# Antibody substitutions against a Micrococcales plasmid stabilization protein

Target, plasmid stabilization protein from Micrococcales: MRFTQREHPEARDELRAGALWYDDPATGQELLDATLHARRSIAAAPDAWPPFGIEDRPPVVRKKRVRGFPYLVIYYVMAGEIVIVAYAHEKRLPGYWAQRVEKLT

Starting antibody Fv, numbered sequentially along each chain: VH: EVQLQESGPSLVKPSQTLSLTCSVTGDSITSNFWSWIRKFPGNKLEYMGYISFHGDTIYHPSLKSRISITRDTSKNQHYLQLSSVTTEDTATYYCANGQLKYWGEGTLVTVSA VL: DIVLTQSPATLSVTPGDSVSLSCRASQSVKRILHWYQQKSHESPRLLIKYASKLESGIPSRFSGSGSGTDFTLSINSVETEDFGMYFCQQSLEPSPTFGGGTKLEIK

All structures and outcomes here are computed rather than measured, so every verdict on binding rests on a predicted interface.

## 1. Light-chain P94G

With the starting antibody as the reference, CDR-L3 Pro94 rests against target Pro70, Glu90 and Lys91. How does glycine compare?

Result: The calculation disfavors it. No reliable binding mode emerges, perhaps because glycine removes contact surface and loosens the loop.

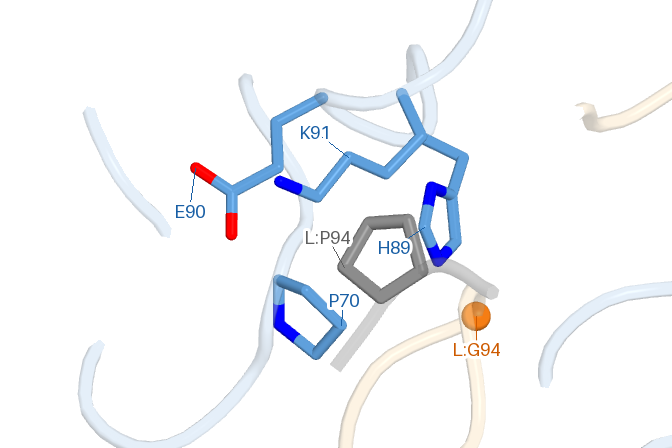
Light-chain P94G near target Pro70, Glu90 and Lys91, with the old side chain gray, the new orange and target residues blue. Each close-up shows one of several predicted models, with close polar atoms joined by dashes; the discussion ignores those that don't recur across predictions.

## 2. Light-chain L92D

CDR-L3 Leu92 touches target Phe69 and Pro70, and its backbone hydrogen-bonds to target Tyr22. What does aspartate do here?

Result: It is strongly disfavored, and its placement is uncertain. A charge probably suits this nonpolar patch poorly.

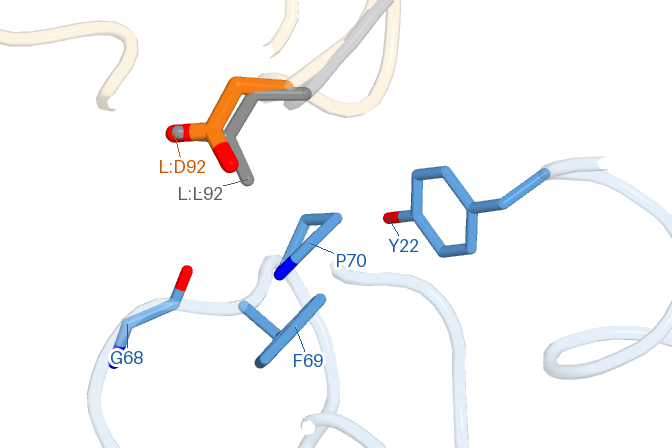
Light-chain L92D, overlaid on the reference pose, near target Tyr22, Phe69 and Pro70.

## 3. Heavy-chain F33Y, light-chain L92H/S95L

Heavy-chain Phe33 in CDR-H1 contacts target Ala17 and Trp21. Light-chain Leu92 meets target Tyr22, Phe69 and Pro70, while Ser95 meets target Lys91. How does the mutant fare?

Result: It is disfavored, with no dependable pose. Added polarity at two hydrophobic contacts may hurt, but no substitution is isolated.

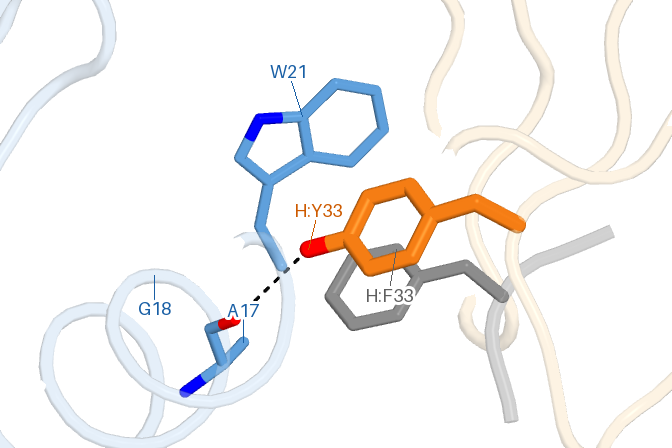
Heavy-chain F33Y near target Ala17 and Trp21.

## 4. Heavy-chain G98W

CDR-H3 Gly98 only grazes target Trp21. What happens with tryptophan?

Result: The calculation strongly disfavors it and cannot place it reliably. The large ring may not fit, or the loop may need glycine's flexibility.

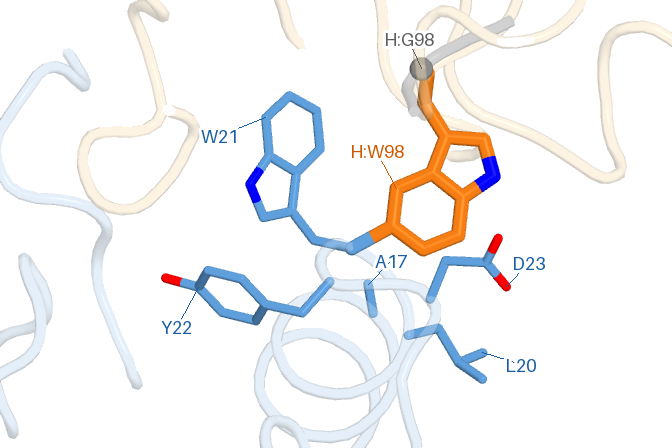
Heavy-chain G98W near target Leu20, Trp21 and Tyr22.

## 5. Light-chain P94Q

Light-chain Pro94 lies against target Pro70, Glu90 and Lys91. How does glutamine compare?

Result: The mutant is favored and becomes the reference. Gln94 contacts target Trp21 and His89, hydrogen-bonds to Tyr71, and bonds to His89 through its own backbone. Light-chain Glu93 also escapes a close like-charge approach to target Glu90. Glutamine's reach and backbone NH, which proline lacks, plausibly help.

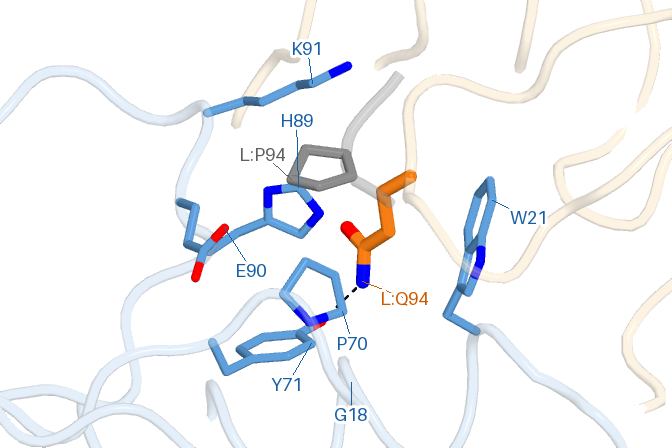
Light-chain P94Q near target Trp21, Tyr71 and His89.

## 6. Heavy-chain D56Y

CDR-H2 Asp56 forms a salt bridge with target Arg92. What follows from using tyrosine?

Result: The calculation has no real preference, and the reference stays. Tyr56 lies against Arg92, while heavy-chain Phe33 and Gln99 gain contacts with target Leu20. These may offset the lost bridge.

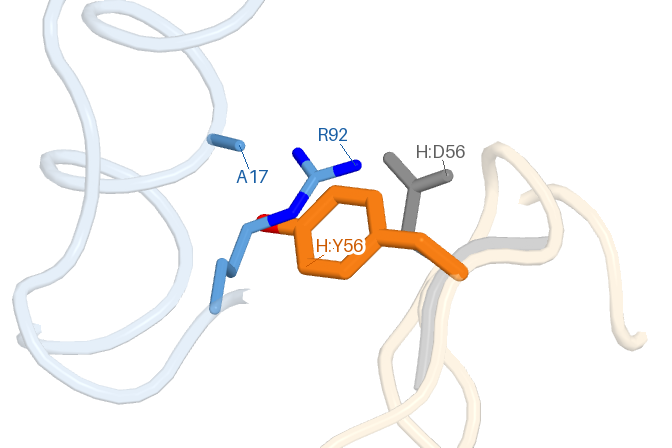
Heavy-chain D56Y near target Ala17 and Arg92.

## 7. Light-chain K30H/R31Y/P96M

In CDR-L1, Lys30 touches target Phe69, while Arg31 pairs with target Asp24 and Glu30 and hydrogen-bonds to Thr27. CDR-L3 Pro96 contacts target Trp21. What is the combined effect?

Result: The mutant is strongly disfavored and lacks a trustworthy pose. Losing positive charge beside an acidic patch is a plausible cause, though the Pro96 substitution could also matter.

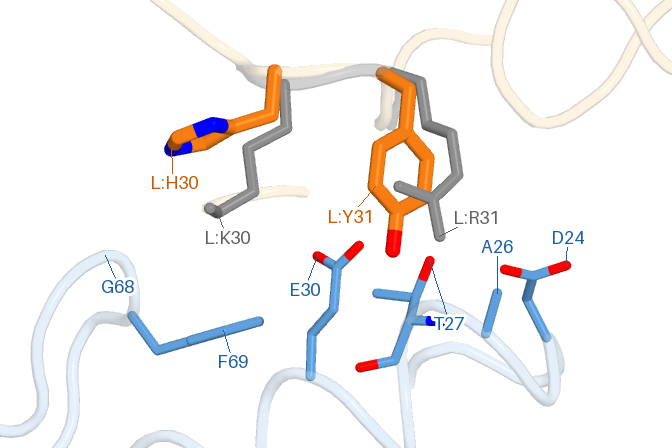
Light-chain K30H/R31Y, overlaid on the reference pose, near target Asp24, Glu30 and Phe69.

## 8. Heavy-chain F33L/F53L, light-chain S91D

Heavy-chain Phe33 covers target Ala17 and Trp21, and CDR-H2 Phe53 covers target Ala17 and Leu20. The backbone of light-chain Ser91 hydrogen-bonds to target Trp21. How do these substitutions fare?

Result: Together they are heavily disfavored, leaving the binding mode unresolved. Less aromatic surface or a charge beside Trp21 could be responsible.

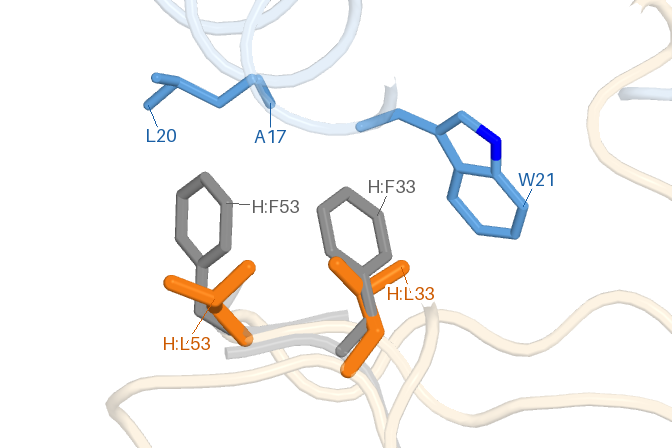
Heavy-chain F33L/F53L near target Ala17, Leu20 and Trp21.

## 9. Light-chain Y50I/L92I/S95T

CDR-L2 Tyr50 hydrogen-bonds to the target's Tyr22 backbone and touches Asp24 and Thr27. Light-chain Leu92 meets target Tyr22 and Phe69, and Ser95 meets target Lys91. What do three beta-branched residues do?

Result: The calculation disfavors them. Ile50 keeps only Asp24, Ile92 loses Phe69, and light-chain Arg31 loses target Glu30. These losses apparently outweigh Thr95's hydrogen bond to Lys91 and a new salt bridge from light-chain Lys49 to target Asp23.

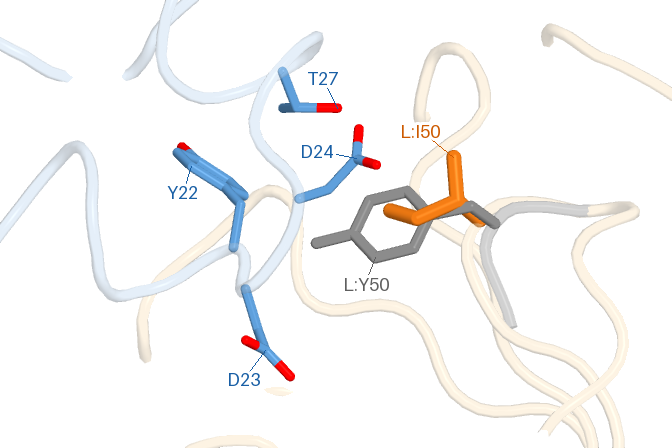
Light-chain Y50I near target Tyr22, Asp24 and Thr27.

## 10. Heavy-chain D56Y, light-chain I32V/Y50H

Heavy-chain Asp56 pairs with target Arg92. Light-chain Ile32 touches target Tyr22 and Thr27, while Tyr50 meets those two and Asp24. How does this combination compare?

Result: It is favored and becomes the reference. Tyr56 rests on Arg92, and both smaller residues give up Thr27, but His50 preserves the hydrogen bond to Tyr22's backbone. Light-chain Leu92 gains packing on Tyr22, and the target Leu20 contacts of mutant 6 reappear. Since D56Y alone was neutral, the light-chain pair probably contributes.

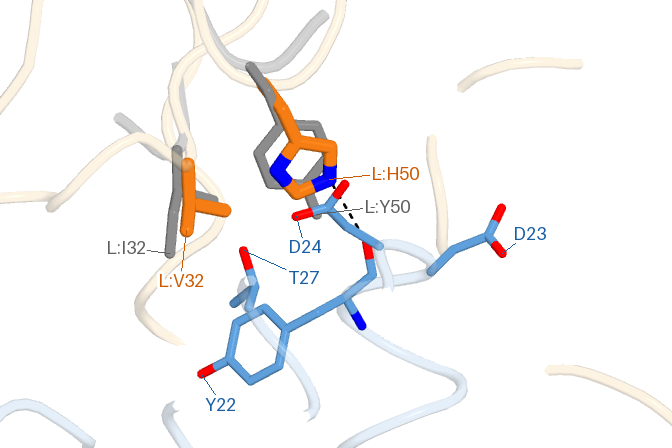
Light-chain I32V/Y50H near target Tyr22, Asp24 and Thr27.

## 11. Light-chain S95P

CDR-L3 Ser95 sits against target Lys91. What does proline do?

Result: The calculation rates it about level, so the reference stays. Pro95 makes no lasting contact. Light-chain Gln94 trades its bonds to target Tyr71 and His89 for a backbone bond to Lys91, and His50 gains packing on target Tyr22, possibly balancing the losses.

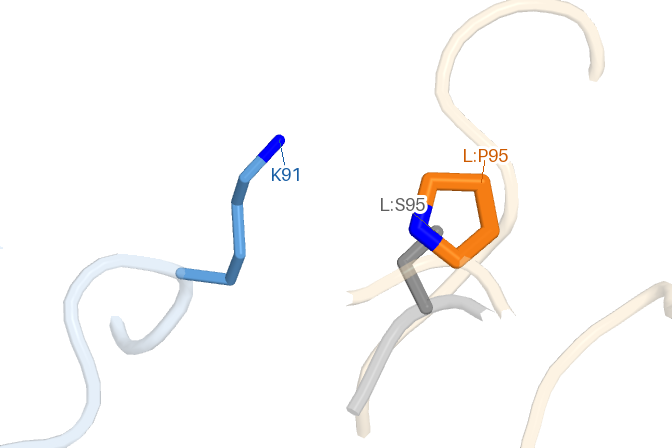
Light-chain S95P near target Lys91.

## 12. Light-chain L92V

Light-chain Leu92 packs against target Tyr22 and Phe69, with a backbone bond to Tyr22. How does valine compare?

Result: It is strongly disfavored. Val92 keeps only the backbone bond, suggesting it is too short to reach the rings. The loss spreads, including light-chain Lys30's bridge to target Glu30 and Gln94's bond to target His89.

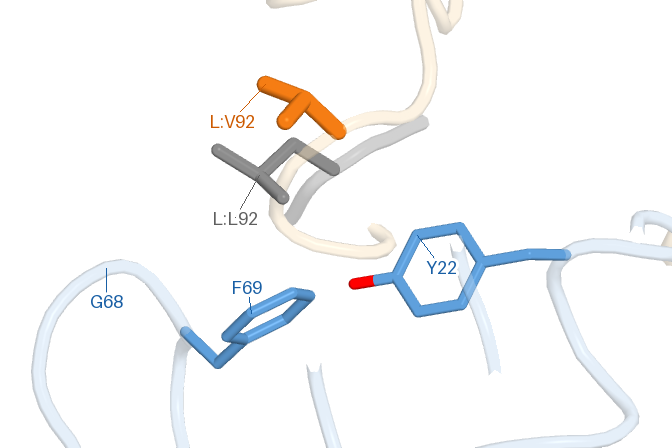
Light-chain L92V near target Tyr22 and Phe69.

## 13. Heavy-chain Y56D/I58G, light-chain Q94P

In CDR-H2, Tyr56 touches target Arg92, and Ile58 touches target His89, Lys91 and Arg92. Light-chain Gln94 engages target Trp21, Tyr71 and His89. What happens with two reversions and a glycine?

Result: The calculation strongly disfavors the mutant. Asp56 and Gly58 hold no stable contacts, and Pro94 retains only packing on His89. The grip around target residues 89–92 appears largely lost.

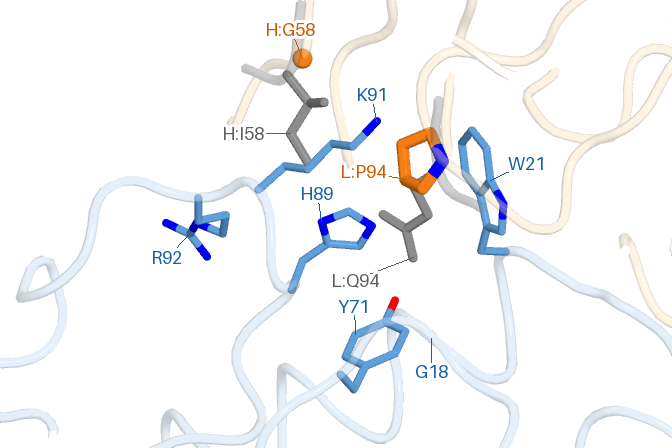
Light-chain Q94P and heavy-chain I58G near target Tyr71, His89 and Arg92.

## 14. Heavy-chain Y56L, light-chain K30D/Q94D

Heavy-chain Tyr56 contacts target Arg92. Light-chain Lys30 pairs with target Glu30 and touches Gly68 and Phe69, while Gln94 meets target Trp21, Tyr71 and His89. What is the outcome?

Result: The mutant is strongly disfavored, with no credible pose. Asp30 would be expected to repel Glu30, although any of the three substitutions could contribute.

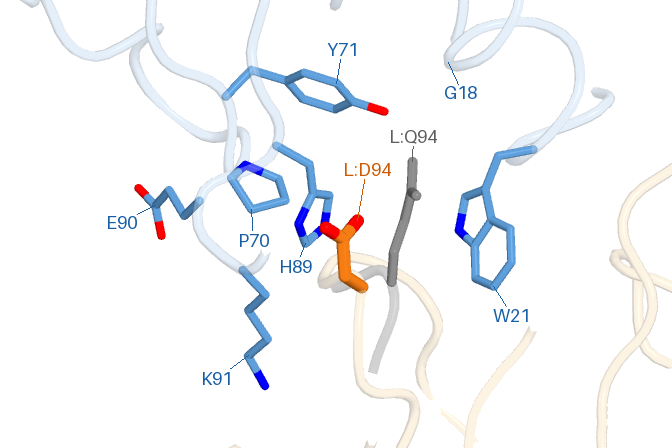
Light-chain Q94D, overlaid on the reference pose, near target Trp21, Tyr71 and His89.

## 15. Heavy-chain S31N/F53L/Y56W

CDR-H1 Ser31 brushes target Leu20. In CDR-H2, Phe53 contacts target Ala17 and Leu20, and Tyr56 contacts target Arg92. How does this set fare?

Result: The calculation strongly favors it, making it the reference. Trp56 spans target Glu14, Ala17 and Arg92, Leu53 keeps Leu20, and Asn31 remains peripheral. Heavy-chain His54 gains target Asp13. The broad indole is a plausible contributor, but is not tested alone.

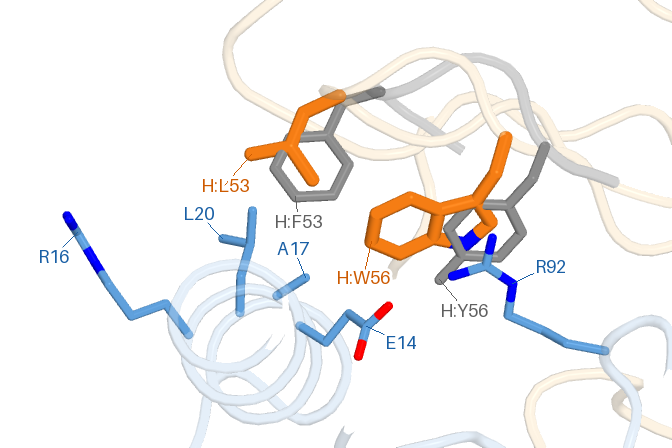
Heavy-chain F53L/Y56W near target Glu14, Ala17, Leu20 and Arg92.

## 16. Light-chain S91P

CDR-L3 Ser91 lies against target Trp21 and hydrogen-bonds to it through the backbone. What does proline do here?

Result: It is strongly disfavored, despite keeping both contacts. Light-chain Lys30 and Glu93 lose salt bridges to target Glu30 and Lys91, and His50 loses its bond to target Tyr22. Proline may shift the surrounding loops.

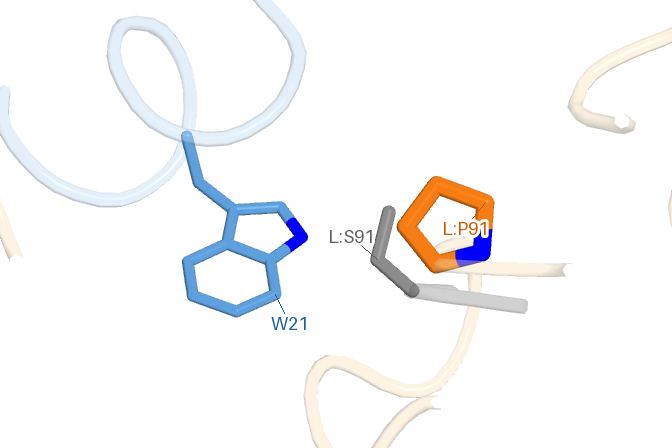
Light-chain S91P near target Trp21.

## 17. Heavy-chain Y50V/I58V, light-chain S91L

Heavy-chain Tyr50 in CDR-H2 and light-chain Ser91 both contact target Trp21, while heavy-chain Ile58 touches target Lys91 and Arg92. How do aliphatic replacements compare?

Result: They are disfavored, and the antibody docks differently. Both valines meet target Arg16, Val58 also meets Arg12, and Leu91 makes only glancing contact. Reshaping the pocket around Trp21 may undermine the original pose.

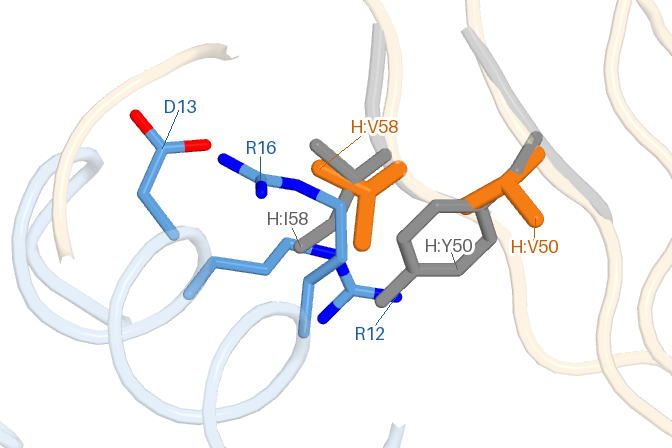
Heavy-chain Y50V/I58V near target Arg12 and Arg16, with the reference overlaid on the mutant's pose.

## 18. Heavy-chain N31F, light-chain L92Y/Q94L

Heavy-chain Asn31 grazes target Leu20. Light-chain Leu92 meets target Tyr22, Phe69 and Pro70, and Gln94 meets target Trp21, Tyr71 and His89. What does this combination do?

Result: The calculation strongly disfavors it. Phe31 stays marginal, Tyr92 exchanges packing on Tyr22 for a hydrogen bond to the target's Gly68 backbone, and Leu94 loses the Tyr71 bond. These modest shifts do not explain so large a drop.

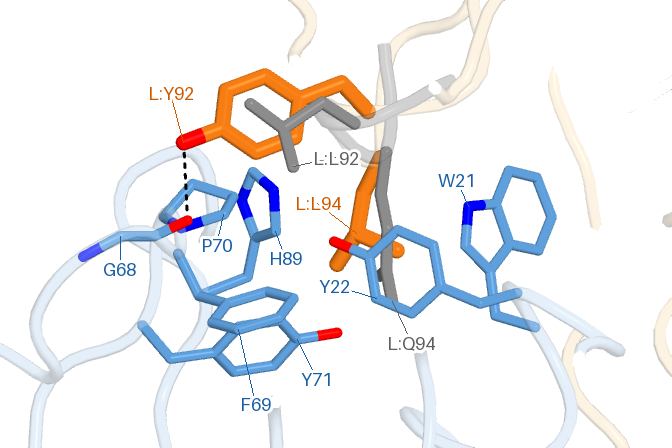
Light-chain L92Y/Q94L near target Tyr22, Gly68, Tyr71 and His89.

## The resulting design

Mutant 15 is the best overall, strongly favored over the start and with a confidently predicted interface. It carries heavy-chain S31N/F53L/D56W and light-chain I32V/Y50H/P94Q.

Final sequences: VH: EVQLQESGPSLVKPSQTLSLTCSVTGDSITNNFWSWIRKFPGNKLEYMGYISLHGWTIYHPSLKSRISITRDTSKNQHYLQLSSVTTEDTATYYCANGQLKYWGEGTLVTVSA VL: DIVLTQSPATLSVTPGDSVSLSCRASQSVKRVLHWYQQKSHESPRLLIKHASKLESGIPSRFSGSGSGTDFTLSINSVETEDFGMYFCQQSLEQSPTFGGGTKLEIK

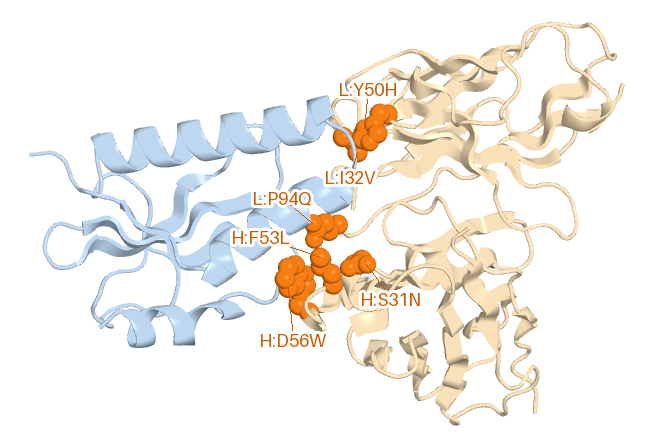
The final complex, with the target pale blue, the antibody pale orange and side chains differing from the start as orange spheres.

## What this target wants

The predictions favor enclosing target Trp21 with heavy-chain Phe33 and Tyr50 and light-chain Ser91, Gln94 and Pro96. Glutamine at light-chain 94, which also hydrogen-bonds to target Tyr71 and His89, is the only gain isolated to one substitution. Light-chain 92 does best as leucine against target Tyr22, Phe69 and Pro70.

With evidence mostly from combined substitutions, they also favor a large aromatic at heavy-chain 56 and isoleucine at 58 beside target Arg92, a hydrogen-bonding ring at light-chain 50, and positive charges at light-chain 30 and 31 facing target Glu30.

They disfavor tryptophan at heavy-chain 98 and, in the light chain, proline at 91, valine or aspartate at 92, and glycine at 94. Whether any of these antibodies really binds remains unknown.